A nanobody against a phage ABA sandwich domain

The starting design was a 113-residue nanobody that sat along an acidic helix of its target, a phage ABA sandwich domain-containing protein from Bacillales. All structures and binding effects described here were computed, and none was measured.

Target sequence: MNKTDSIARRILGWKLNRWDRWYDYEKGVFIHDSEFQPEQNLDHAMIIVEKLEEIGFSYTTNGVSEVSFNDVRAKGETLQQAIINAAYSIIEKISITESGRIWRQIC

Starting binder: DVQLQASGGGSVQAGGSLRLSCVASQNLDNFFTIGWYRQVPGSQRERVALIWIRANFRAGSVEGRFTISRDNAKNSIYLQMNNLKPEDSAVYYCRARSIQAYWGQGTQVTVSS

Predicted structure:
Amino acid sequence: MNKTDSIARRILGWKLNRWDRWYDYEKGVFIHDSEFQPEQNLDHAMIIVEKLEEIGFSYTTNGVSEVSFNDVRAKGETLQQAIINAAYSIIEKISITESGRIWRQIC
Amino acid sequence: DVQLQASGGGSVQAGGSLRLSCVASQNLDNFFTIGWYRQVPGSQRERVALIWIRANFRAGSVEGRFTISRDNAKNSIYLQMNNLKPEDSAVYYCRARSIQAYWGQGTQVTVSS
């Protein structure tokens, strides 16, 4: 599972169906591949930013190569990649502490 | 430079309605998202509603009583608030996001019992 798939599942709360299509159960809609390609499309990367802010993270940038969500910082070749790297670092911290369930309860 | 002007706040009795407006100084297509946030003293600012400008995603509100909409010709975003309750009393802010976020000045909403 690549970083983008992990973010879709663990942060965005989407589920893959048996036809390898993402489904957003919160909104009751399917997400086509063309609607979510955050590595190449900054508009799509902003879906991740807006979700993390909704949950309670504070998003900041340092130029076009570094982003932070609270105290989780990451760099990337592009702003989109920095967003993805930072979001994935959040997932890794949550997995280590089992805070995925605790994080949702706190937020 | 980006300027946002929020208006439409005021005092209303519980069960009433208000419509907030946010006018941007630029074409709305310059932004990824525009949202409404509210804050009571001593608390963090919380998101109430968000609309996607360039991406074809559905607009959404945290509150079923609230609806966000836009009028591109007027560079405006609206928040329709129905069946207002005293706990909705707050300063309401609009925010536009491009690579950075821009905030309007607040507009006070006060809902009395």
């Amino acid at each position: 599972m690549n970083k983008t798939d992990s973010i879709a599942r663990r942060i965005l709360g989407w589920k893959l169906n048996r036809w390898d299509r993402w489904y957003d159960y919160e909104k009751g809609v399917f997400i086509h591949d063309s609607e979510f390609q955050p590595e190449q499309n900054l508009d799509h990367a902003m879906i991740i930013v807006e979700k993390l802010e909704e949950i309670g993270f504070s998003y900041t940038t340092n130029g076009v190569s570094e982003v932070s969500f609270n105290d989780v910082r990451a760099k990337g070749e592009t702003l989109q990649q920095a967003i993805i790297n930072a979001a994935y670092s959040i997932i890794e911290k949550i997995s280590i502490t089992e805070s995925g369930r605790i994080w949702r309860q706190i937020c | 430079d980006v300027q946002l002007q929020a208006s439409g706040g005021g005092s209303v009795q519980a069960g009433g309605s208000l419509r907030l407006s946010c006018v941007a100084s630029q074409n709305l297509d310059n932004f990824f998202t525009i949202g409404w946030y509210r804050q009571v003293p001593g608390s963090q600012r919380e998101r109430v509603a968000l609309i996607w400008i360039r991406a074809n995603f559905r607009a959404g509100s945290v509150e079923g009583r609230f609806t966000i909409s836009r009028d591109n010709a007027k560079n405006s975003i609206y928040l329709q608030m129905n069946n207002l309750k005293p706990e909705d009393s707050a300063v309401y802010y609009c925010r536009a996001r491009s690579i950075q976020a821009y905030w309007g000045q607040g507009t006070q909403v006060t809902v009395s019992s």

Residues are numbered sequentially along each chain, without an antibody numbering scheme. The binder's F32 in CDR1, with W52 and F57 in CDR2, covered a hydrophobic patch formed by the target's L42, M46 and I47. Binder arginines met the surrounding acids: R54 paired with the target's D43, framework R47 with its E50 and E54, and R95 and R97 of CDR3 with its E50 and E53. The binder's T33, L50 and W52 also leaned on that central E50, with T33 making a hydrogen bond.

Each mutant was built on the best design so far, the incumbent, and compared with it. Swaps always refer to the binder.

The first mutant, R54L, replaced the CDR2 arginine that lay against target D43 and formed a salt bridge with it. It was predicted to be a far weaker hit than the incumbent, and no reliable pose emerged. Leucine cannot pair with a carboxylate, so the lost salt bridge was the likely cause.

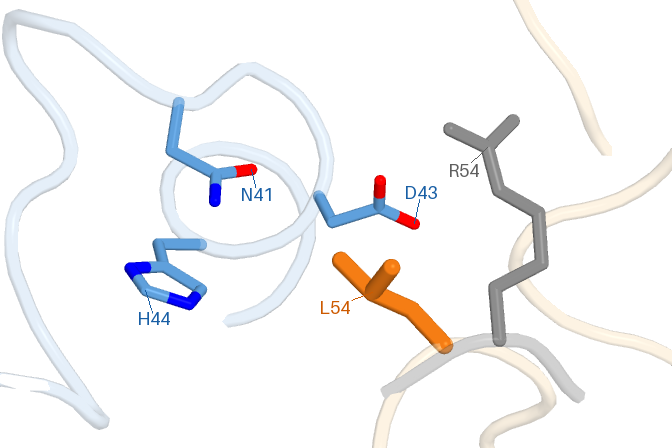
R54L laid onto the earlier pose near target N41, D43 and H44, with the old side chain gray, the new one orange and target residues blue. Here and below, any dashes link polar atoms that lie close in one sampled model; the description keeps to bonds found in a majority of the models.

R95Y changed a CDR3 arginine that bridged target E50 and E53. This form was modelled to grip much less tightly, with no dependable placement. Tyrosine can donate a hydrogen bond, but that apparently could not replace a positive charge between the glutamates.

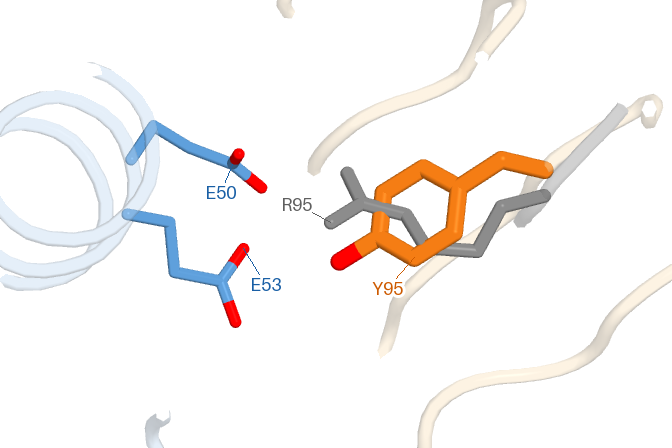
R95Y laid onto the earlier pose beside target E50 and E53.

A101R put an arginine at a CDR3 position that had no steady contact. With it, predicted binding stayed about the same, and the starting design remained the incumbent. R101 did form a salt bridge with target E53, but the binder's R95 and R97 already served that acid, perhaps leaving little to gain.

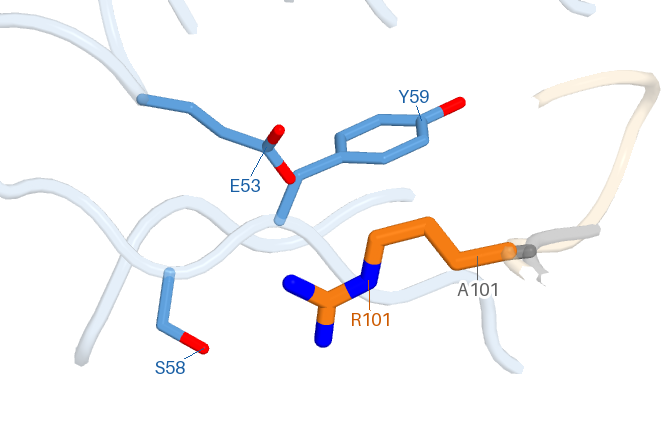
A101R near target E53, S58 and Y59.

F32M, F57I and I99S came together. F32 had rested on target L42, D43 and M46, F57 on I47, and CDR3's I99 had only grazed L42, T61 and L79. The incumbent remained by far the better predicted binder, and the mutant had no trustworthy pose. Thinning the hydrophobic cover may have been responsible, though no single swap could be blamed.

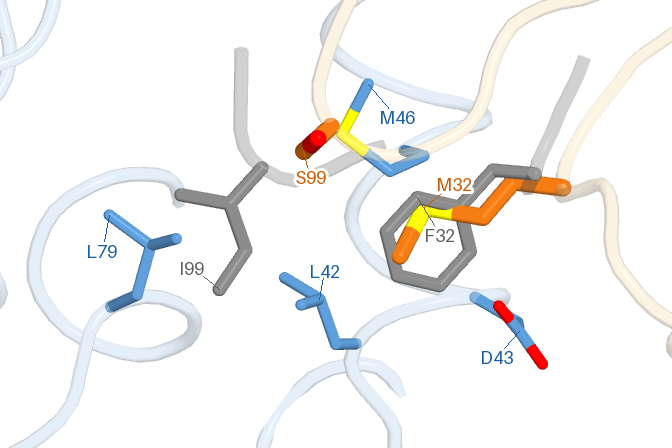
F32M and I99S with target L42, D43, M46 and L79.

D29S, W52Y and F57L altered a CDR1 residue without steady contacts, the tryptophan lying across target M46, I47 and E50, and the phenylalanine on I47. This mutant roughly matched the incumbent in modelled binding and was not kept. S29 stayed free, L57 still met I47, and Y52 held I47 and E50 but lost M46. A smaller aromatic at 52 thus seemed tolerable in this company.

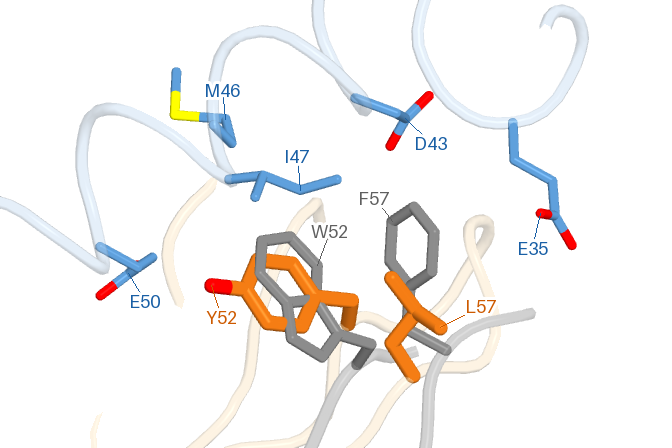
W52Y and F57L with target E35, D43, M46, I47 and E50.

R95F returned to the arginine between target E50 and E53. Predicted affinity was badly compromised, and the binder found no convincing position. As with tyrosine, a bulky neutral ring seemed a poor partner for closely spaced negative charges.

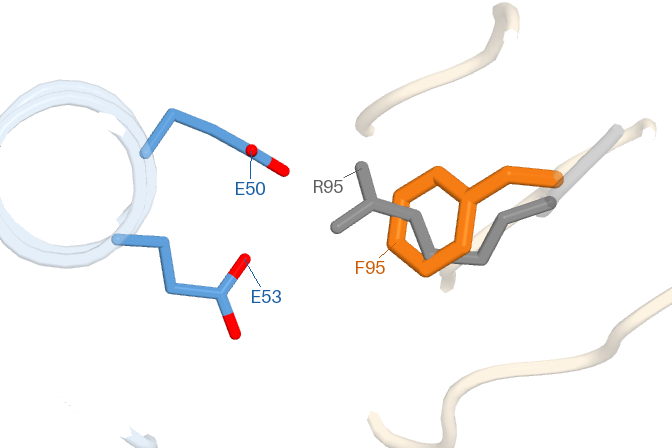
R95F laid onto the earlier pose beside target E50 and E53.

T33Y, W52Y and R97I all changed neighbours of target E50: its hydrogen-bonding threonine, the tryptophan against it, and an arginine that also bridged to E53. The result was a far weaker predicted hit, lacking a reliable pose. Since W52Y had been tolerated earlier, suspicion fell on crowding at 33 or the lost charge at 97.

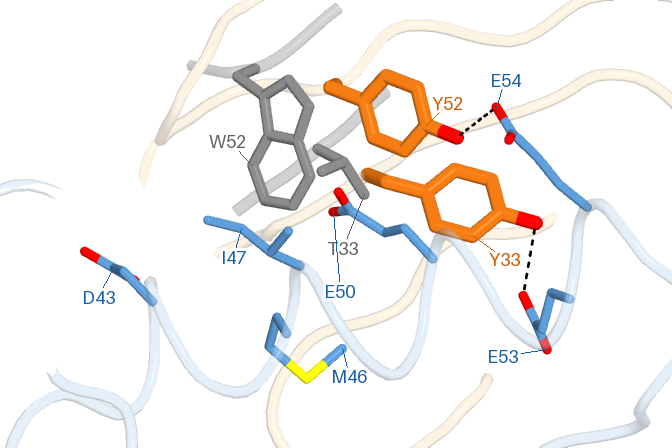
W52Y and T33Y with target D43, M46, I47, E50, E53 and E54.

In T33I, L50I and S98R, the first two swaps replaced residues touching target E50, and the third a CDR3 serine that brushed M46. This form was computed to grip less tightly. I33 still lay against E50 but could not hydrogen-bond to it, I50 lost steady contact, and R98 merely brushed M46. The binder's R47 also lost its bridge to E50, so poorer support for that glutamate was a plausible explanation.

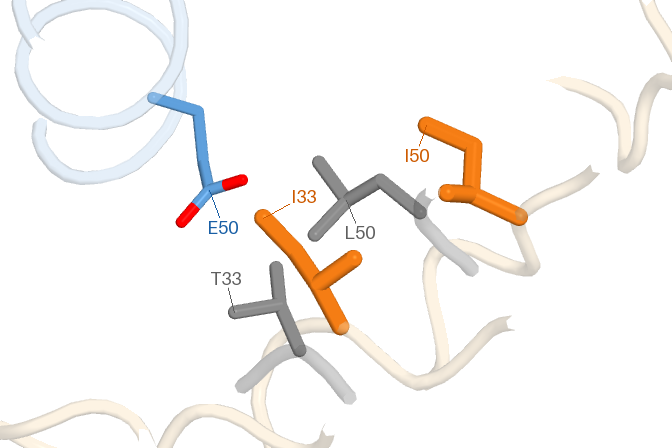
T33I and L50I around target E50.

D29N, F57P and A101R combined swaps at two positions without steady contacts with replacement of the ring on target I47. Predicted binding improved, and this mutant became the incumbent, carrying all three forward. N29 and P57 made no steady contacts, R101 bridged to target E53, and the binder's R97 now also rested against E50. A101R alone had changed little, so the contacts did not fully explain the gain. Removing a negative charge near an acidic target, or stiffening CDR2 with proline, might have contributed.

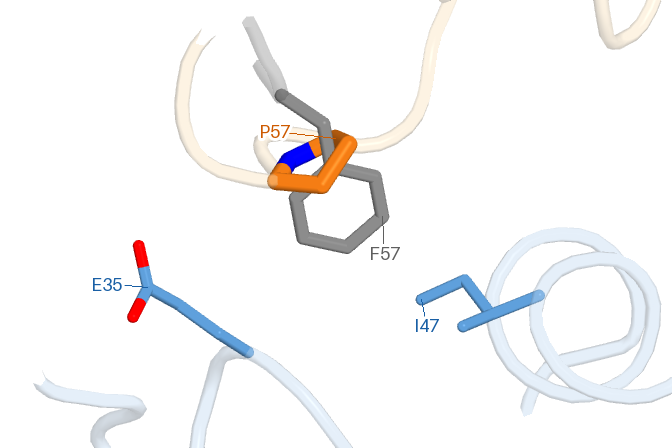
F57P with target E35 and I47.

W52N, R97N and I99L replaced the tryptophan over target M46, I47 and E50, the arginine bridging E50 and E53, and an isoleucine skimming L42 and L79. The incumbent stayed well ahead in the prediction, and the mutant could not be placed with confidence. Asparagine offers neither a broad ring nor a charge, which probably mattered more than the conservative swap at 99.

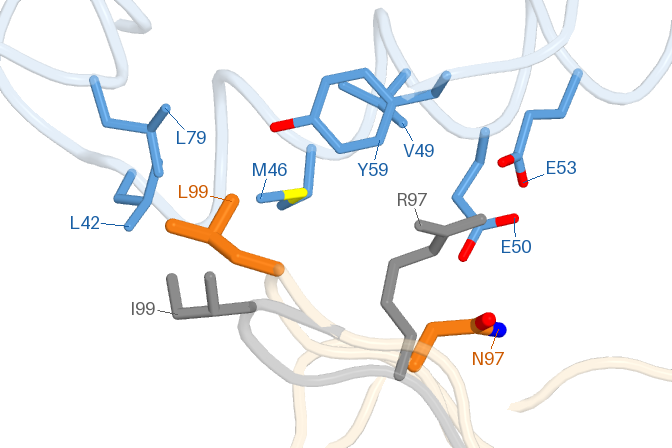
R97N and I99L laid onto the earlier pose with target L42, M46, V49, E50, E53, Y59 and L79.

T33H, W52T and R97Y again changed the threonine, tryptophan and arginine gathered around target E50. This binder greatly underperformed the incumbent in the model and had no credible pose. Losing both the ring at 52 and the charge at 97 was a likely reason, while histidine's part remained unknown.

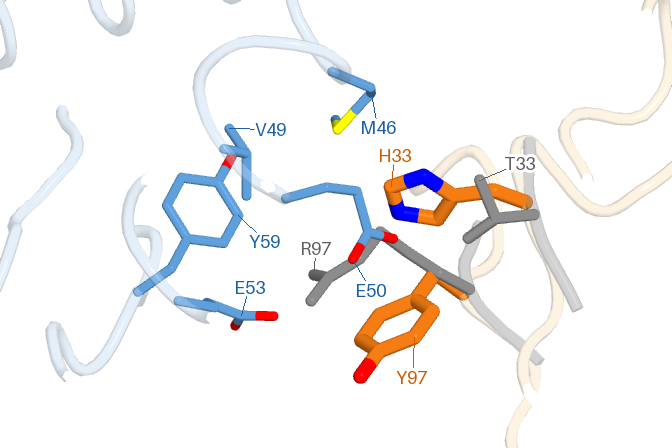
R97Y and T33H laid onto the earlier pose with target M46, V49, E50, E53 and Y59.

F32H, A59V and I99V changed the ring on target L42, D43 and M46, a CDR2 alanine without steady contacts, and the isoleucine skimming L42 and L79. Expected affinity fell sharply. Yet H32 kept the old contacts and added a hydrogen bond to D43, while the binder's N56 gained one to target E35. V59 stayed free and V99 grazed target Y59. The contacts did not account for the loss, although a polar ring may suit the hydrophobic patch poorly.

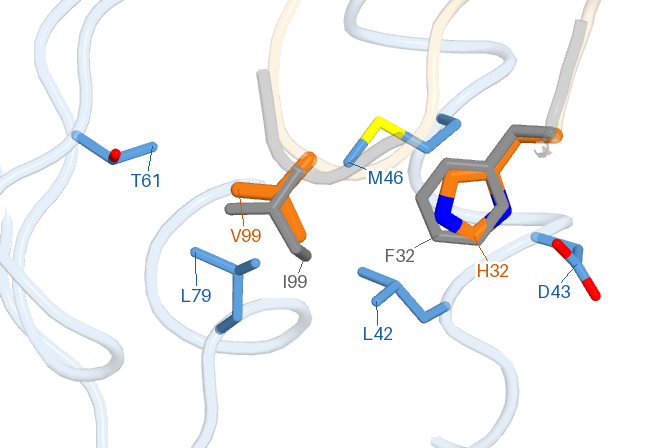
F32H and I99V with target L42, D43, M46, T61 and L79.

A55I enlarged a CDR2 alanine that rested on target D43. It was a stronger predicted hit and became the incumbent. I55 kept D43 and reached the target's H44 and I47 as well. Being the only swap, it could take the credit, most likely for covering helix surface that a methyl group could not reach.

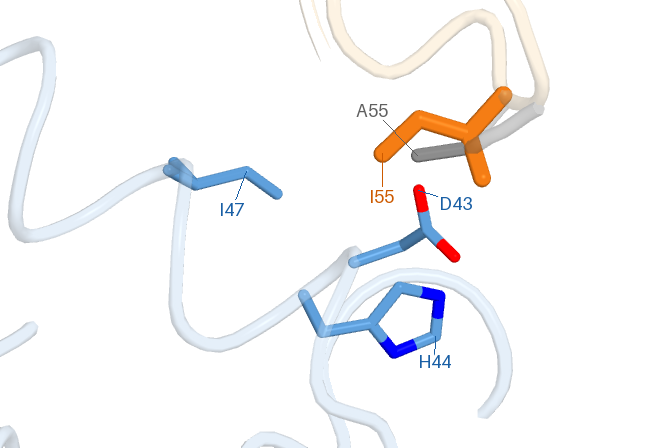
A55I with target D43, H44 and I47.

W52R, R54K and R58F altered the CDR2 residues on target M46, I47 and E50, on D43, and on the strand residue V29, respectively. This form was predicted to grip far less tightly, without a dependable pose. Arginine at 52 may have brought charge where hydrophobic cover was needed, and whether lysine alone could serve at 54 was left open.

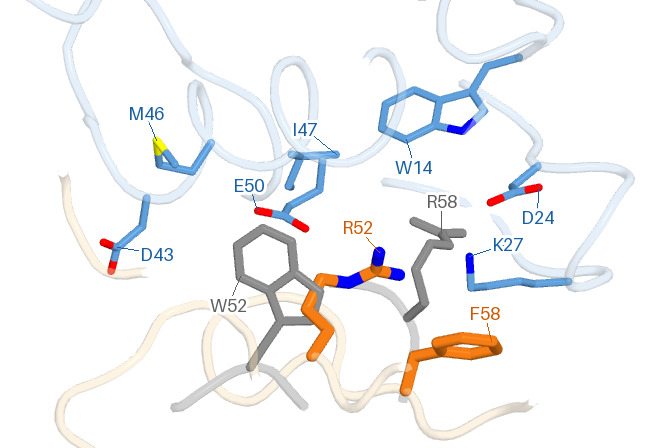
W52R and R58F with target W14, D24, K27, D43, M46, I47 and E50.

F32N, R97Y and I99V replaced the ring over target L42, D43 and M46, the arginine at E50 and E53, and the lightly touching isoleucine. Modelled binding weakened greatly, and no convincing pose was found. Giving up hydrophobic cover and charge pairing together probably cost too much.

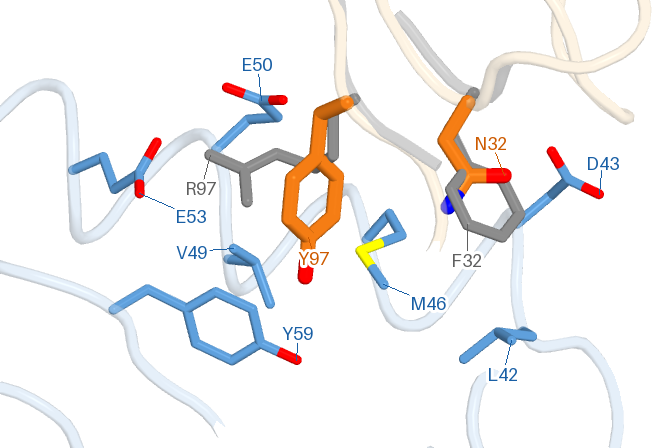
R97Y and F32N laid onto the earlier pose with target L42, D43, M46, V49, E50, E53 and Y59.

F32L, L50S and P57F changed that same ring, the leucine against target E50, and the proline now brushing I47. The incumbent remained much the better predicted binder. L32 held D43 and M46 but lost L42, and S50 made no steady contact. The binder's T33 and R47 lost their polar links to E50, and R54 its packing on D43. F57 reached target W14 and I47, and R97 met M46, but these gains apparently could not offset the loosening along the helix.

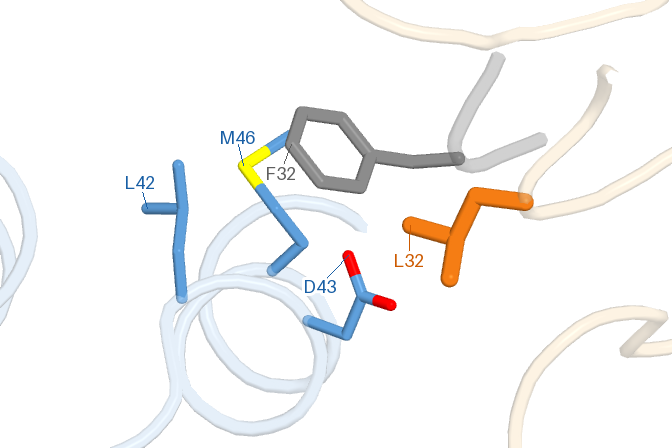
F32L with target L42, D43 and M46.

P57V, R95M and R101K replaced the proline near target I47, the arginine bridging E50 and E53, and the arginine paired with E53. This mutant underperformed the incumbent in predicted binding. V57 lay on I47 and K101 kept the E53 bridge, but M95 had no steady contact, and R97 shifted its packing from E50 to M46. Lost charge at 95 was the likeliest cause. The drop was milder than with the aromatics there, perhaps because methionine is slimmer or because position 101 was now positive.

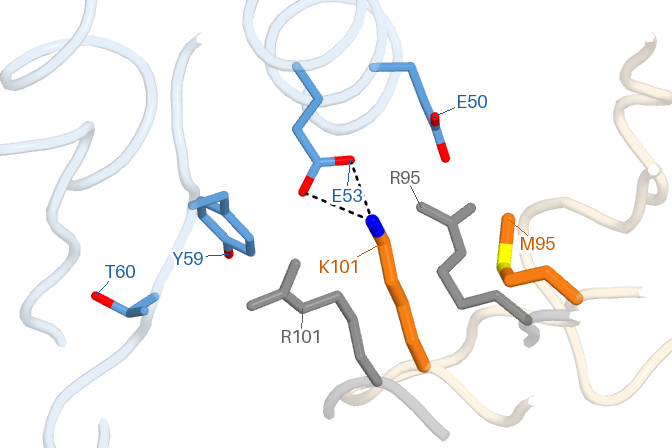
R101K and R95M with target E50, E53, Y59 and T60.

F32V, R54P and I99P changed the ring on target L42, D43 and M46, the arginine paired with D43, and the isoleucine near L42 and L79. Computed affinity was severely compromised, with no reliable pose. Losing R54 had been costly by itself, and the shorter residue at 32 or proline's backbone restraints may have added to that.

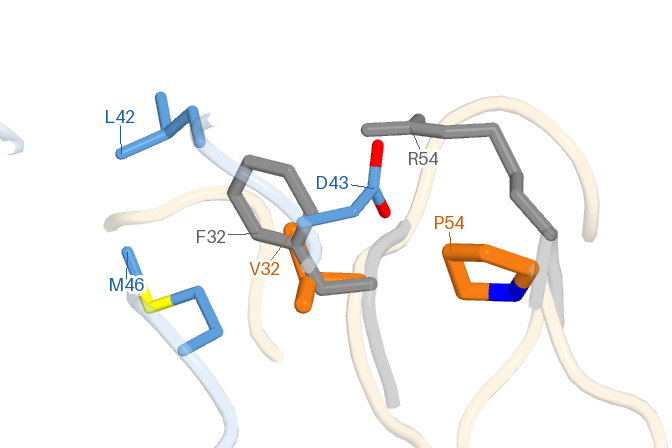
F32V and R54P laid onto the earlier pose with target L42, D43 and M46.

F32T, I55T and R95A shrank the ring on target L42, D43 and M46, the isoleucine on D43, H44 and I47, and the arginine between E50 and E53. This was a far weaker predicted hit. T32 hydrogen-bonded to D43 and kept M46 but lost L42, T55 only skimmed D43 and H44, and A95 lost steady contact. The binder's R54 and R97 also packed less well. R101 gained a bridge to E50, which seemingly could not repay these losses.

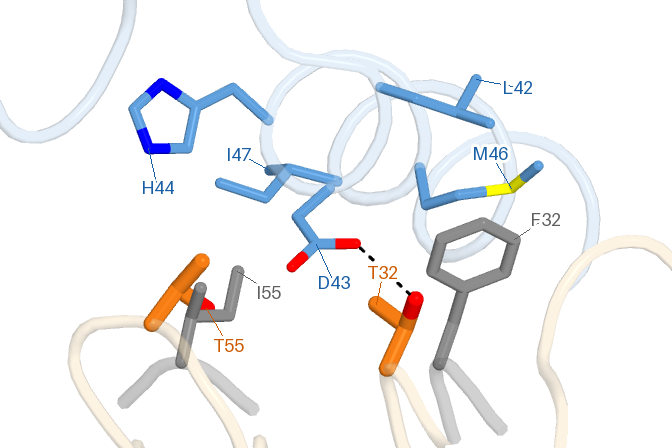
F32T and I55T with target L42, D43, H44, M46 and I47.

The best design overall was the A55I mutant, which also carried D29N, F57P and A101R. It was predicted to bind far better than the start, with a confidently modelled interface.

Final binder: DVQLQASGGGSVQAGGSLRLSCVASQNLNNFFTIGWYRQVPGSQRERVALIWIRINPRAGSVEGRFTISRDNAKNSIYLQMNNLKPEDSAVYYCRARSIQRYWGQGTQVTVSS

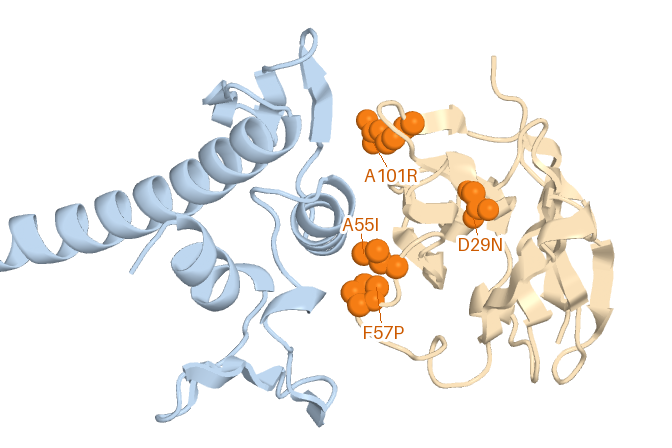
The final complex, with the target pale blue, the binder pale orange and side chains that differ from the start as orange spheres.

The predictions favored a binder that covers the hydrophobic part of the target helix and pairs with the acids around it. For the cover, they favored phenylalanine at binder position 32 over target L42 and M46, an aromatic at 52 over I47 and E50, and isoleucine at 55 reaching H44 and I47. Every replacement of F32 fared much worse, though always alongside other swaps. Position 57 did not need a ring.

For the acids, they favored arginine at 54 against target D43, and at 95 and 97 against E50 and E53. Single swaps supported 54 and 95, while the case for 97 rested on combinations. The binder's T33, R47 and L50 completed the setting of E50, and R101 added a bridge to E53 that did little alone. The things to avoid were neutralizing the core arginines, putting small or polar residues at 32 and 52, and disturbing the support around E50. New hydrogen bonds or salt bridges did not make up for such losses in predicted binding.